Designing a minibinder for a head-tail adaptor protein

The target is a head-tail adaptor protein from Lachnospiraceae, or possibly one domain of it. Its binding site combines the N-terminal stretch, which runs from a loop into a short helix, with residues from several strands.

Target sequence: MRAIPKSFLIHEAILLQEVPGEWGAESLEIIAELKRIRIEPSSKLVRDKNNVEWQLLAVMFFDCRNSSPRDFEFKEDQIVDFHGLKHRIVSIEPLYDNKKLHHCEIGMVRYAGKSDNQNRQGGRGGEHQNGWR

Starting binder, 81 residues: GRRERLRRLLRALYEGMRPEHRRARREGDREALRRLVDRMAFRLWILAQFYGDDDDADFLSPDDDDEQARAARAAAEEYLR

The two are predicted to dock like this:
């Protein structure tokens, strides 16, 4: 099965993680620069590893061959900064070609900063129309 | 046949794009129309690889990645015209 063509992988983003900060606040540490990815709007309902239900804001497609970095593993609760808008990863769906991982579909919701925004309805804002190309 | 299956796939994909497509057409928003074509083409390509049968794959011309991507874009362009 073919890799996702690079002509579809038109987006870049910054991957971050929450780390303990001063005075009990979380701060964000950069993990990676994501290149040749694709982010699309979504309103799908998913459940995370703790069985908490989320309405997605977006889905990120990460191709194992054509996206960067190679040999990378995503984890729930990581943060994706796309054009200055931060998202929390709440689901990771691997898709296989036979027994080989082909790509991942990463479900994301809005990151609210200092608190988790569980069960927040997906945005209906124009940010998908303005920032996704 | 193959054309009927393609039209059903395109219709299903279009359901989520209808309000933006109608707005973009009404306002002459060429950039929004291009984004919609790109989005539909991508989703059609994904469906053909993972969820379509052999007839859907034949429609996209499976000779190489660039050719399949161009075929998906052409189908999306025609549908959203």
């Amino acid at each position: 099965m073919r890799a996702i063509p690079k002509s579809f992988l038109i987006h870049e983003a910054i991957l971050l993680q929450e780390v303990p900060g001063e005075w009990g606040a979380e701060s964000l540490e950069i993990i990676a620069e994501l290149k040749r990815i694709r982010i699309e709007p979504s309103s799908k309902l998913v459940r995370d590893k703790n069985n908490v239900e989320w309405q997605l804001l977006a889905v990120m497609f990460f191709d194992c061959r054509n996206s960067s970095p190679r040999d990378f593993e995503f984890k729930e609760d990581q943060i994706v900064d796309f054009h200055g808008l931060k998202h929390r990863i709440v689901s990771i769906e691997p898709l296989y070609d036979n027994k080989k991982l082909h790509h991942c579909e990463i479900g994301m919701v809005r990151y609210a900063g200092k608190s988790d925004n569980q069960n927040r309805q997906g945005g209906r804002g124009g940010e998908h129309q303005n920032g996704w190309r | 046949g193959r054309r009927e299956r393609l039209r059903r796939l395109l219709r299903a994909l279009y359901e989520g794009m209808r309000p933006e497509h109608r707005r973009a057409r009404r306002e002459g928003d060429r950039e929004a129309l291009r984004r919609l074509v790109d989005r539909m083409a991508f989703r059609l390509w994904i469906l053909a690889q993972f969820y379509g049968d052999d007839d859907d794959a034949d429609f996209l011309s499976p000779d190489d990645d660039d050719e399949q991507a161009r075929a998906a874009r052409a189908a999306a362009e025609e549908y959203l015209r």

All structures and binding effects here are computed predictions, and none has been measured. The binder meets the site mainly through helices 2 and 4. Each variant edits the parent, meaning the best design so far, and is compared with it. Edits always refer to binder residues, and target residues are marked as such.

Is the D65E variant a stronger or weaker binder than the parent? Prediction: neither, about on par. In helix 4, D65 lies against target R2 and P5 and forms a salt bridge with that arginine. The longer glutamate keeps only the contact with target P5, which suggests the bridge is dispensable. The starting design remains the parent.

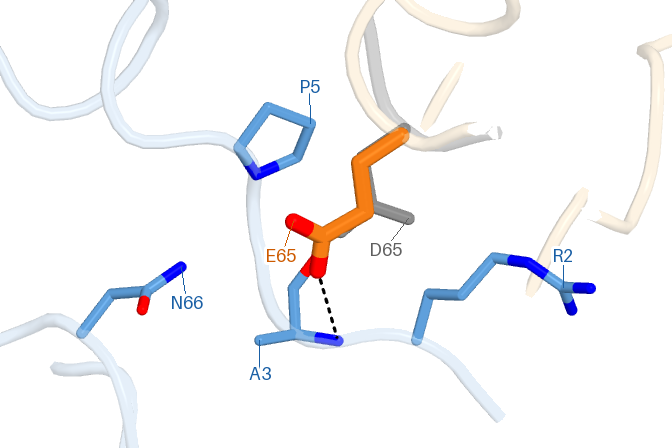
D65E near target R2, A3 and P5, with the old side chain in gray, the new one in orange and target residues in blue. Each close-up shows one of several predicted models, with close polar atoms joined by dashes; the discussion ignores those that don't recur across predictions.

Does F42R impair binding to the target? Prediction: yes, severely. F42, in helix 2, nestles among target F8, R38, E40 and F61. With arginine there, the binder has no reliable modelled placement. A charged side chain is probably a poor substitute for a ring between two aromatic neighbours. F42 stays.

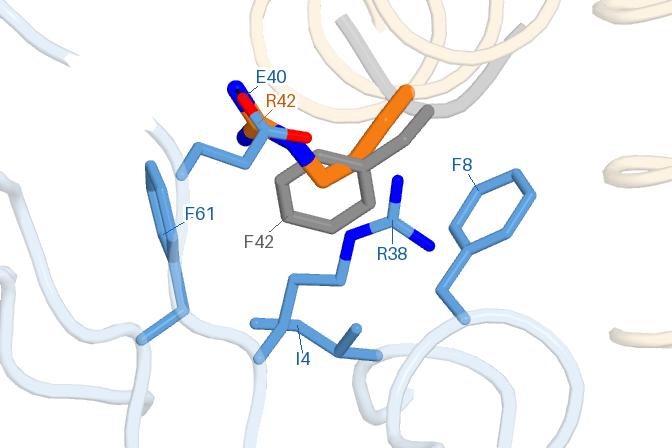
F42R with target I4, F8, R38, E40 and F61.

Does R34L raise, lower or preserve binding? Prediction: it preserves it. R34 in helix 2 makes no consistent contact with the target, and leucine only grazes target R133. Binder D38 gains a backbone hydrogen bond with target R38, to no evident benefit. The parent is unchanged.

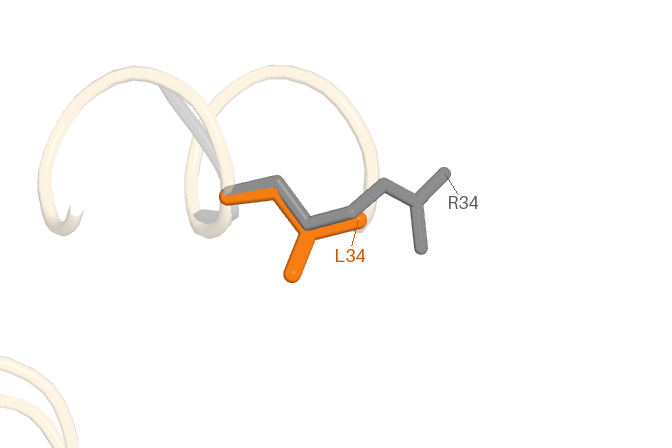
R34L, with no target residue near enough to be drawn.

If the D65P variant were built, would it beat the parent at binding the target? Prediction: most likely, yes. Proline gives up the salt bridge but still rests against target R2 and P5. Binder D63, in the adjoining loop, now makes a salt bridge and a backbone hydrogen bond with target R2, and binder F42 reaches target I4. Proline may stiffen the start of helix 4 and position that loop, as the flexible glutamate would not. This variant becomes the parent.

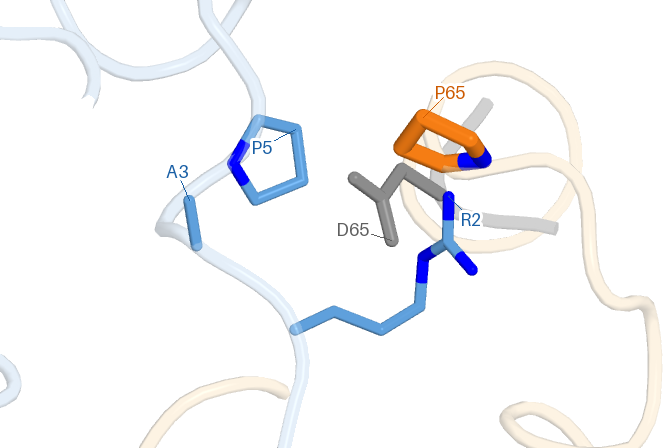
D65P beside target R2, A3 and P5.

Would D66E bind the target better or worse than the parent? Prediction: better. D66 in helix 4 has no lasting target contact. Glutamate lies against target P5 and hydrogen bonds to the backbone of target K6 and S7, with a further bond to that serine. The extra methylene seems to bring the same charge within reach of these donors. D66E is carried forward.

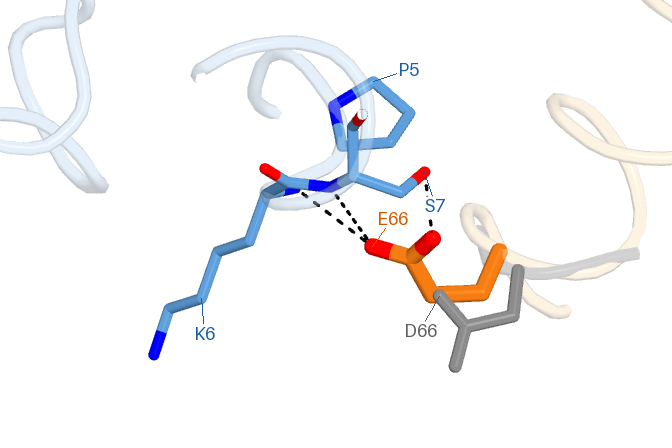
D66E with target P5, K6 and S7.

Is the D38E+A48V variant stronger or weaker than the parent? Prediction: stronger. Both positions lie in helix 2. D38 has a salt bridge and a backbone hydrogen bond with target R38, whereas E38 only brushes target F8 and R38. Neither alanine nor valine at 48 touches the target consistently. The contacts do not explain the gain, and neither edit can be credited alone. Both enter the parent.

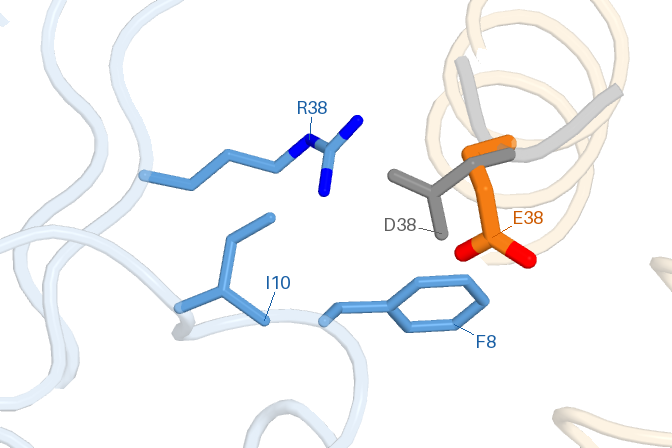
The D38E edit with target F8, I10 and R38.

Does F50M impair binding? Prediction: yes, it weakens it. At this helix 2 position, both side chains meet target M1, L95, H102 and H103. Elsewhere, binder R39 loses target P41, while binder R35 and E38 gain contacts with target R133 and R38, respectively. A flat, rigid ring may fill the patch better than flexible methionine. F50 stays.

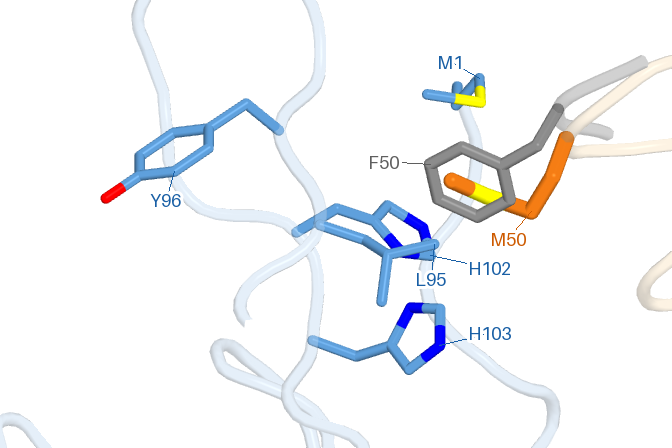
F50M among target M1, L95, Y96, H102 and H103.

Does E38D+R43D raise, lower or preserve binding? Prediction: it lowers it. D38 restores the salt bridge with target R38. However, R43 in helix 2 pairs with target E40 and leans on target F61, and aspartate instead puts a negative charge beside that glutamate. Binder R39 also loses target E40 and P41. Repulsion is a plausible cause, though this pair does not isolate it. Neither edit is kept.

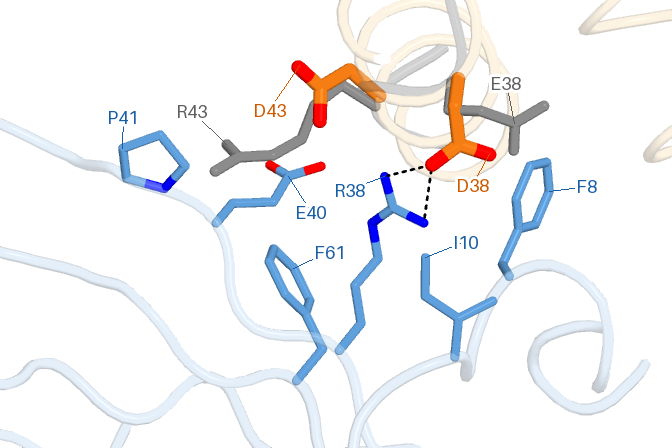
E38D+R43D with target F8, R38, E40, P41 and F61.

If L36I+E38D were built, would it beat the parent? Prediction: probably not, as they come out even. Position 36 in helix 2 has no regular target contact with either side chain. D38 again bridges to target R38 without a net gain, suggesting that either acid can serve here. The parent stands.

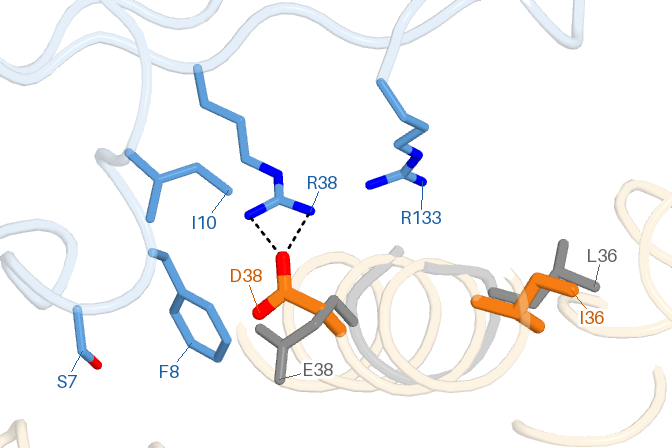
L36I+E38D with target S7, F8, I10, R38 and R133.

Would R43D alone bind better or worse than the parent? Prediction: much worse. The salt bridge with target E40 and the contact with target F61 give way to two neighbouring negative charges, and binder R39 loses target E40 too. This supports charge reversal as the trouble in E38D+R43D. R43 stays.

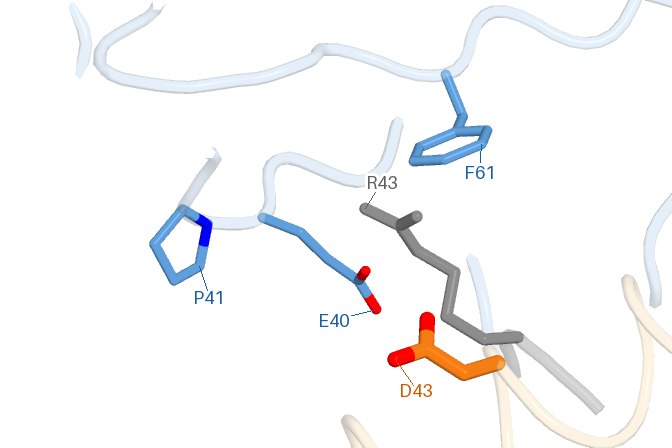
R43D beside target E40, P41 and F61.

Is R43D+F50M a stronger or weaker binder than the parent? Prediction: weaker. D43 again faces target E40, M50 keeps the phenylalanine's neighbours, and binder R39 loses target E40 and P41. Each edit is unfavorable alone, yet the pair falls less far than R43D does, which the contacts leave unexplained. Both are set aside.

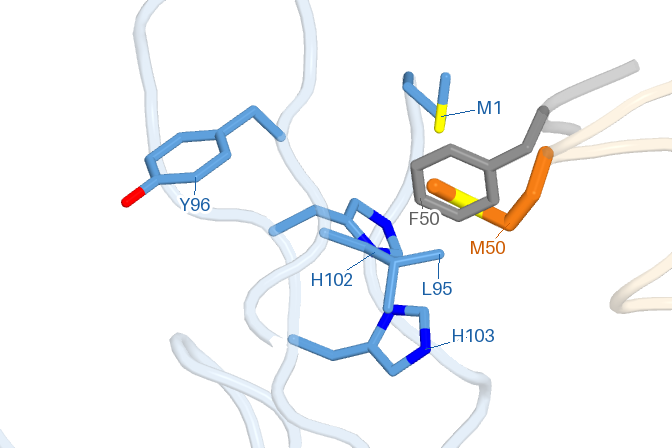
The F50M edit with target M1, L95, Y96, H102 and H103.

Does A72Y impair binding? Prediction: yes, greatly. A72 in helix 4 stays clear of the target, and tyrosine only just reaches target F8. Binder P62 gains a backbone hydrogen bond with target R2, but binder R43 loses target F61. The large ring may shift how the helices sit while adding little contact of its own. A72 stays.

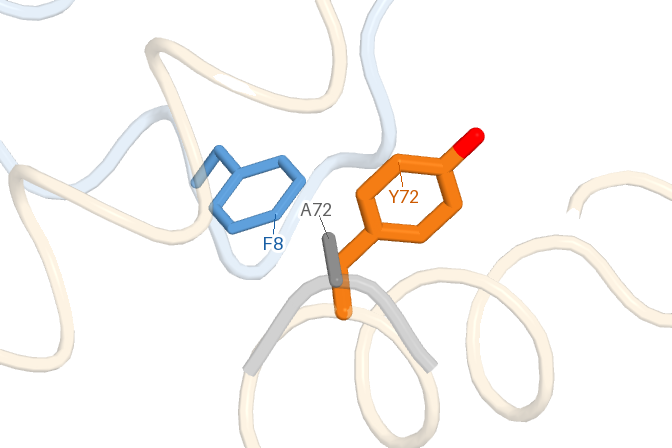
A72Y near target F8.

Does A41V raise, lower or preserve binding? Prediction: it lowers it sharply. Both side chains touch target F8 from helix 2. With valine, binder D63 loses its backbone hydrogen bond with target R2, and binder E66 loses its bonds to the backbone of target K6 and S7. The branched side chain probably crowds a tight spot and displaces the target's N-terminal stretch. A41 stays.

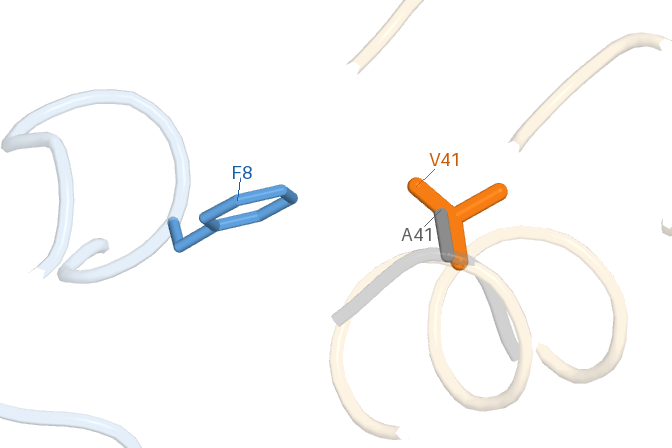
A41V against target F8.

If F50M+A72Y were built, would it beat the parent? Prediction: probably not, as it falls short. M50 meets the same target residues as F50, and Y72 has no persistent contact. Binder P62 gains a backbone hydrogen bond with target R2, but binder R43, Q49 and P65 lose target F61, M1 and P5, respectively. Why the drop is milder than with A72Y alone is unclear. The parent is retained.

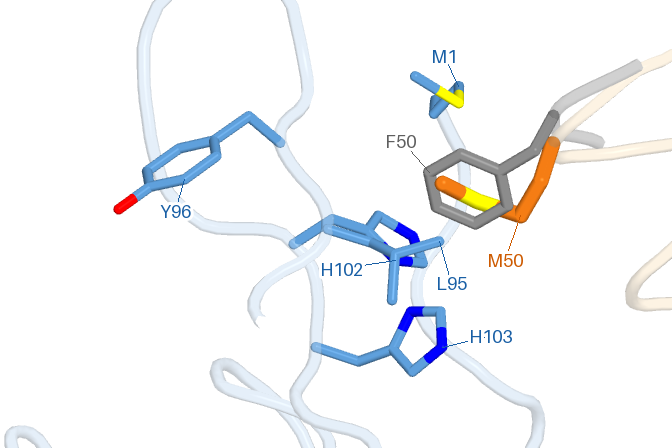
The F50M edit, from F50M+A72Y, with target M1, L95, Y96, H102 and H103.

Would W45F bind better or worse than the parent? Prediction: far worse. W45 in helix 2 spans target R2, A3, I4, P5 and F8, while phenylalanine reaches only the last two. Binder F42 also loses target I4, and a new salt bridge between binder R39 and target E40 does not compensate. One ring appears too small for this surface. W45 stays.

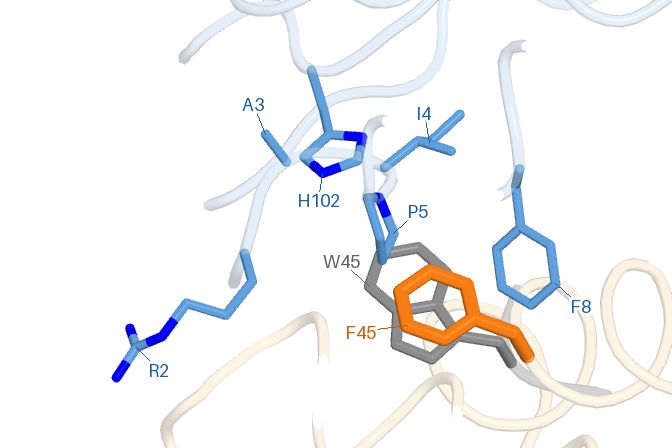
W45F with target R2, A3, I4, P5 and F8.

Is the W45Y variant stronger or weaker than the parent? Prediction: much weaker. Tyrosine hydrogen bonds to the backbone of target A3, but its packing also shrinks to target P5 and F8, and binder R43 loses target F61. Both substitutions point to the breadth of tryptophan's double ring as what matters. The edit is dropped.

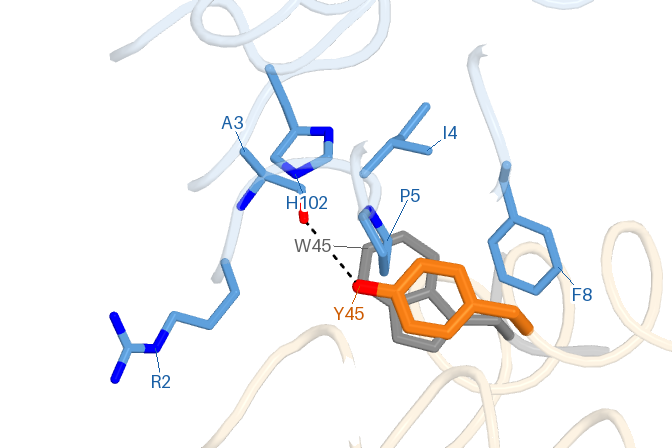
W45Y with target R2, A3, I4, P5 and F8.

The best design overall carries D38E+A48V+D65P+D66E. It is predicted to bind far better than the starting design, with a confidently modelled interface.

Final binder: GRRERLRRLLRALYEGMRPEHRRARREGDREALRRLVERMAFRLWILVQFYGDDDDADFLSPDDPEEQARAARAAAEEYLR

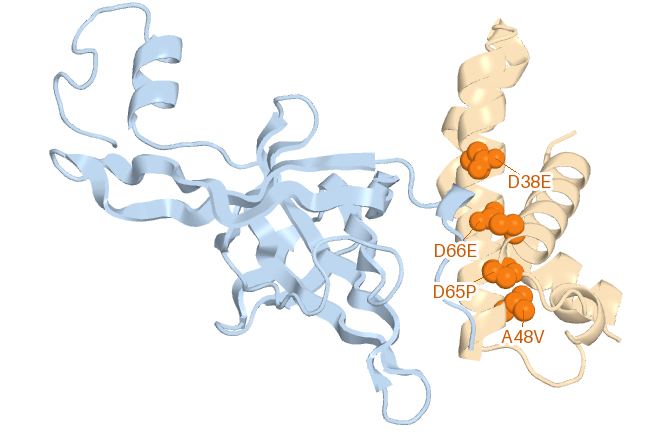
The final complex, with the target in pale blue, the binder in pale orange and side chains that differ from the start as orange spheres.

Along helix 2, the predictions favor large aromatic side chains: F42 against target I4, F8 and F61, W45 across the target's N-terminal stretch, and F50 against target M1, L95, H102 and H103. They also favor a small residue at binder position 41, beside target F8, and a positive one at 43, facing target E40.

Around helix 4, they favor proline at binder position 65, with D63 engaging target R2, and glutamate at 66 to reach the backbone of target K6 and S7. Binder A69 and R73 also line this stretch, though neither was varied. Positions 34, 36 and 38 appear more tolerant. The changes to avoid are arginine at 42, negative charge at 43, a single ring at 45, methionine at 50 and added bulk at 41 or 72.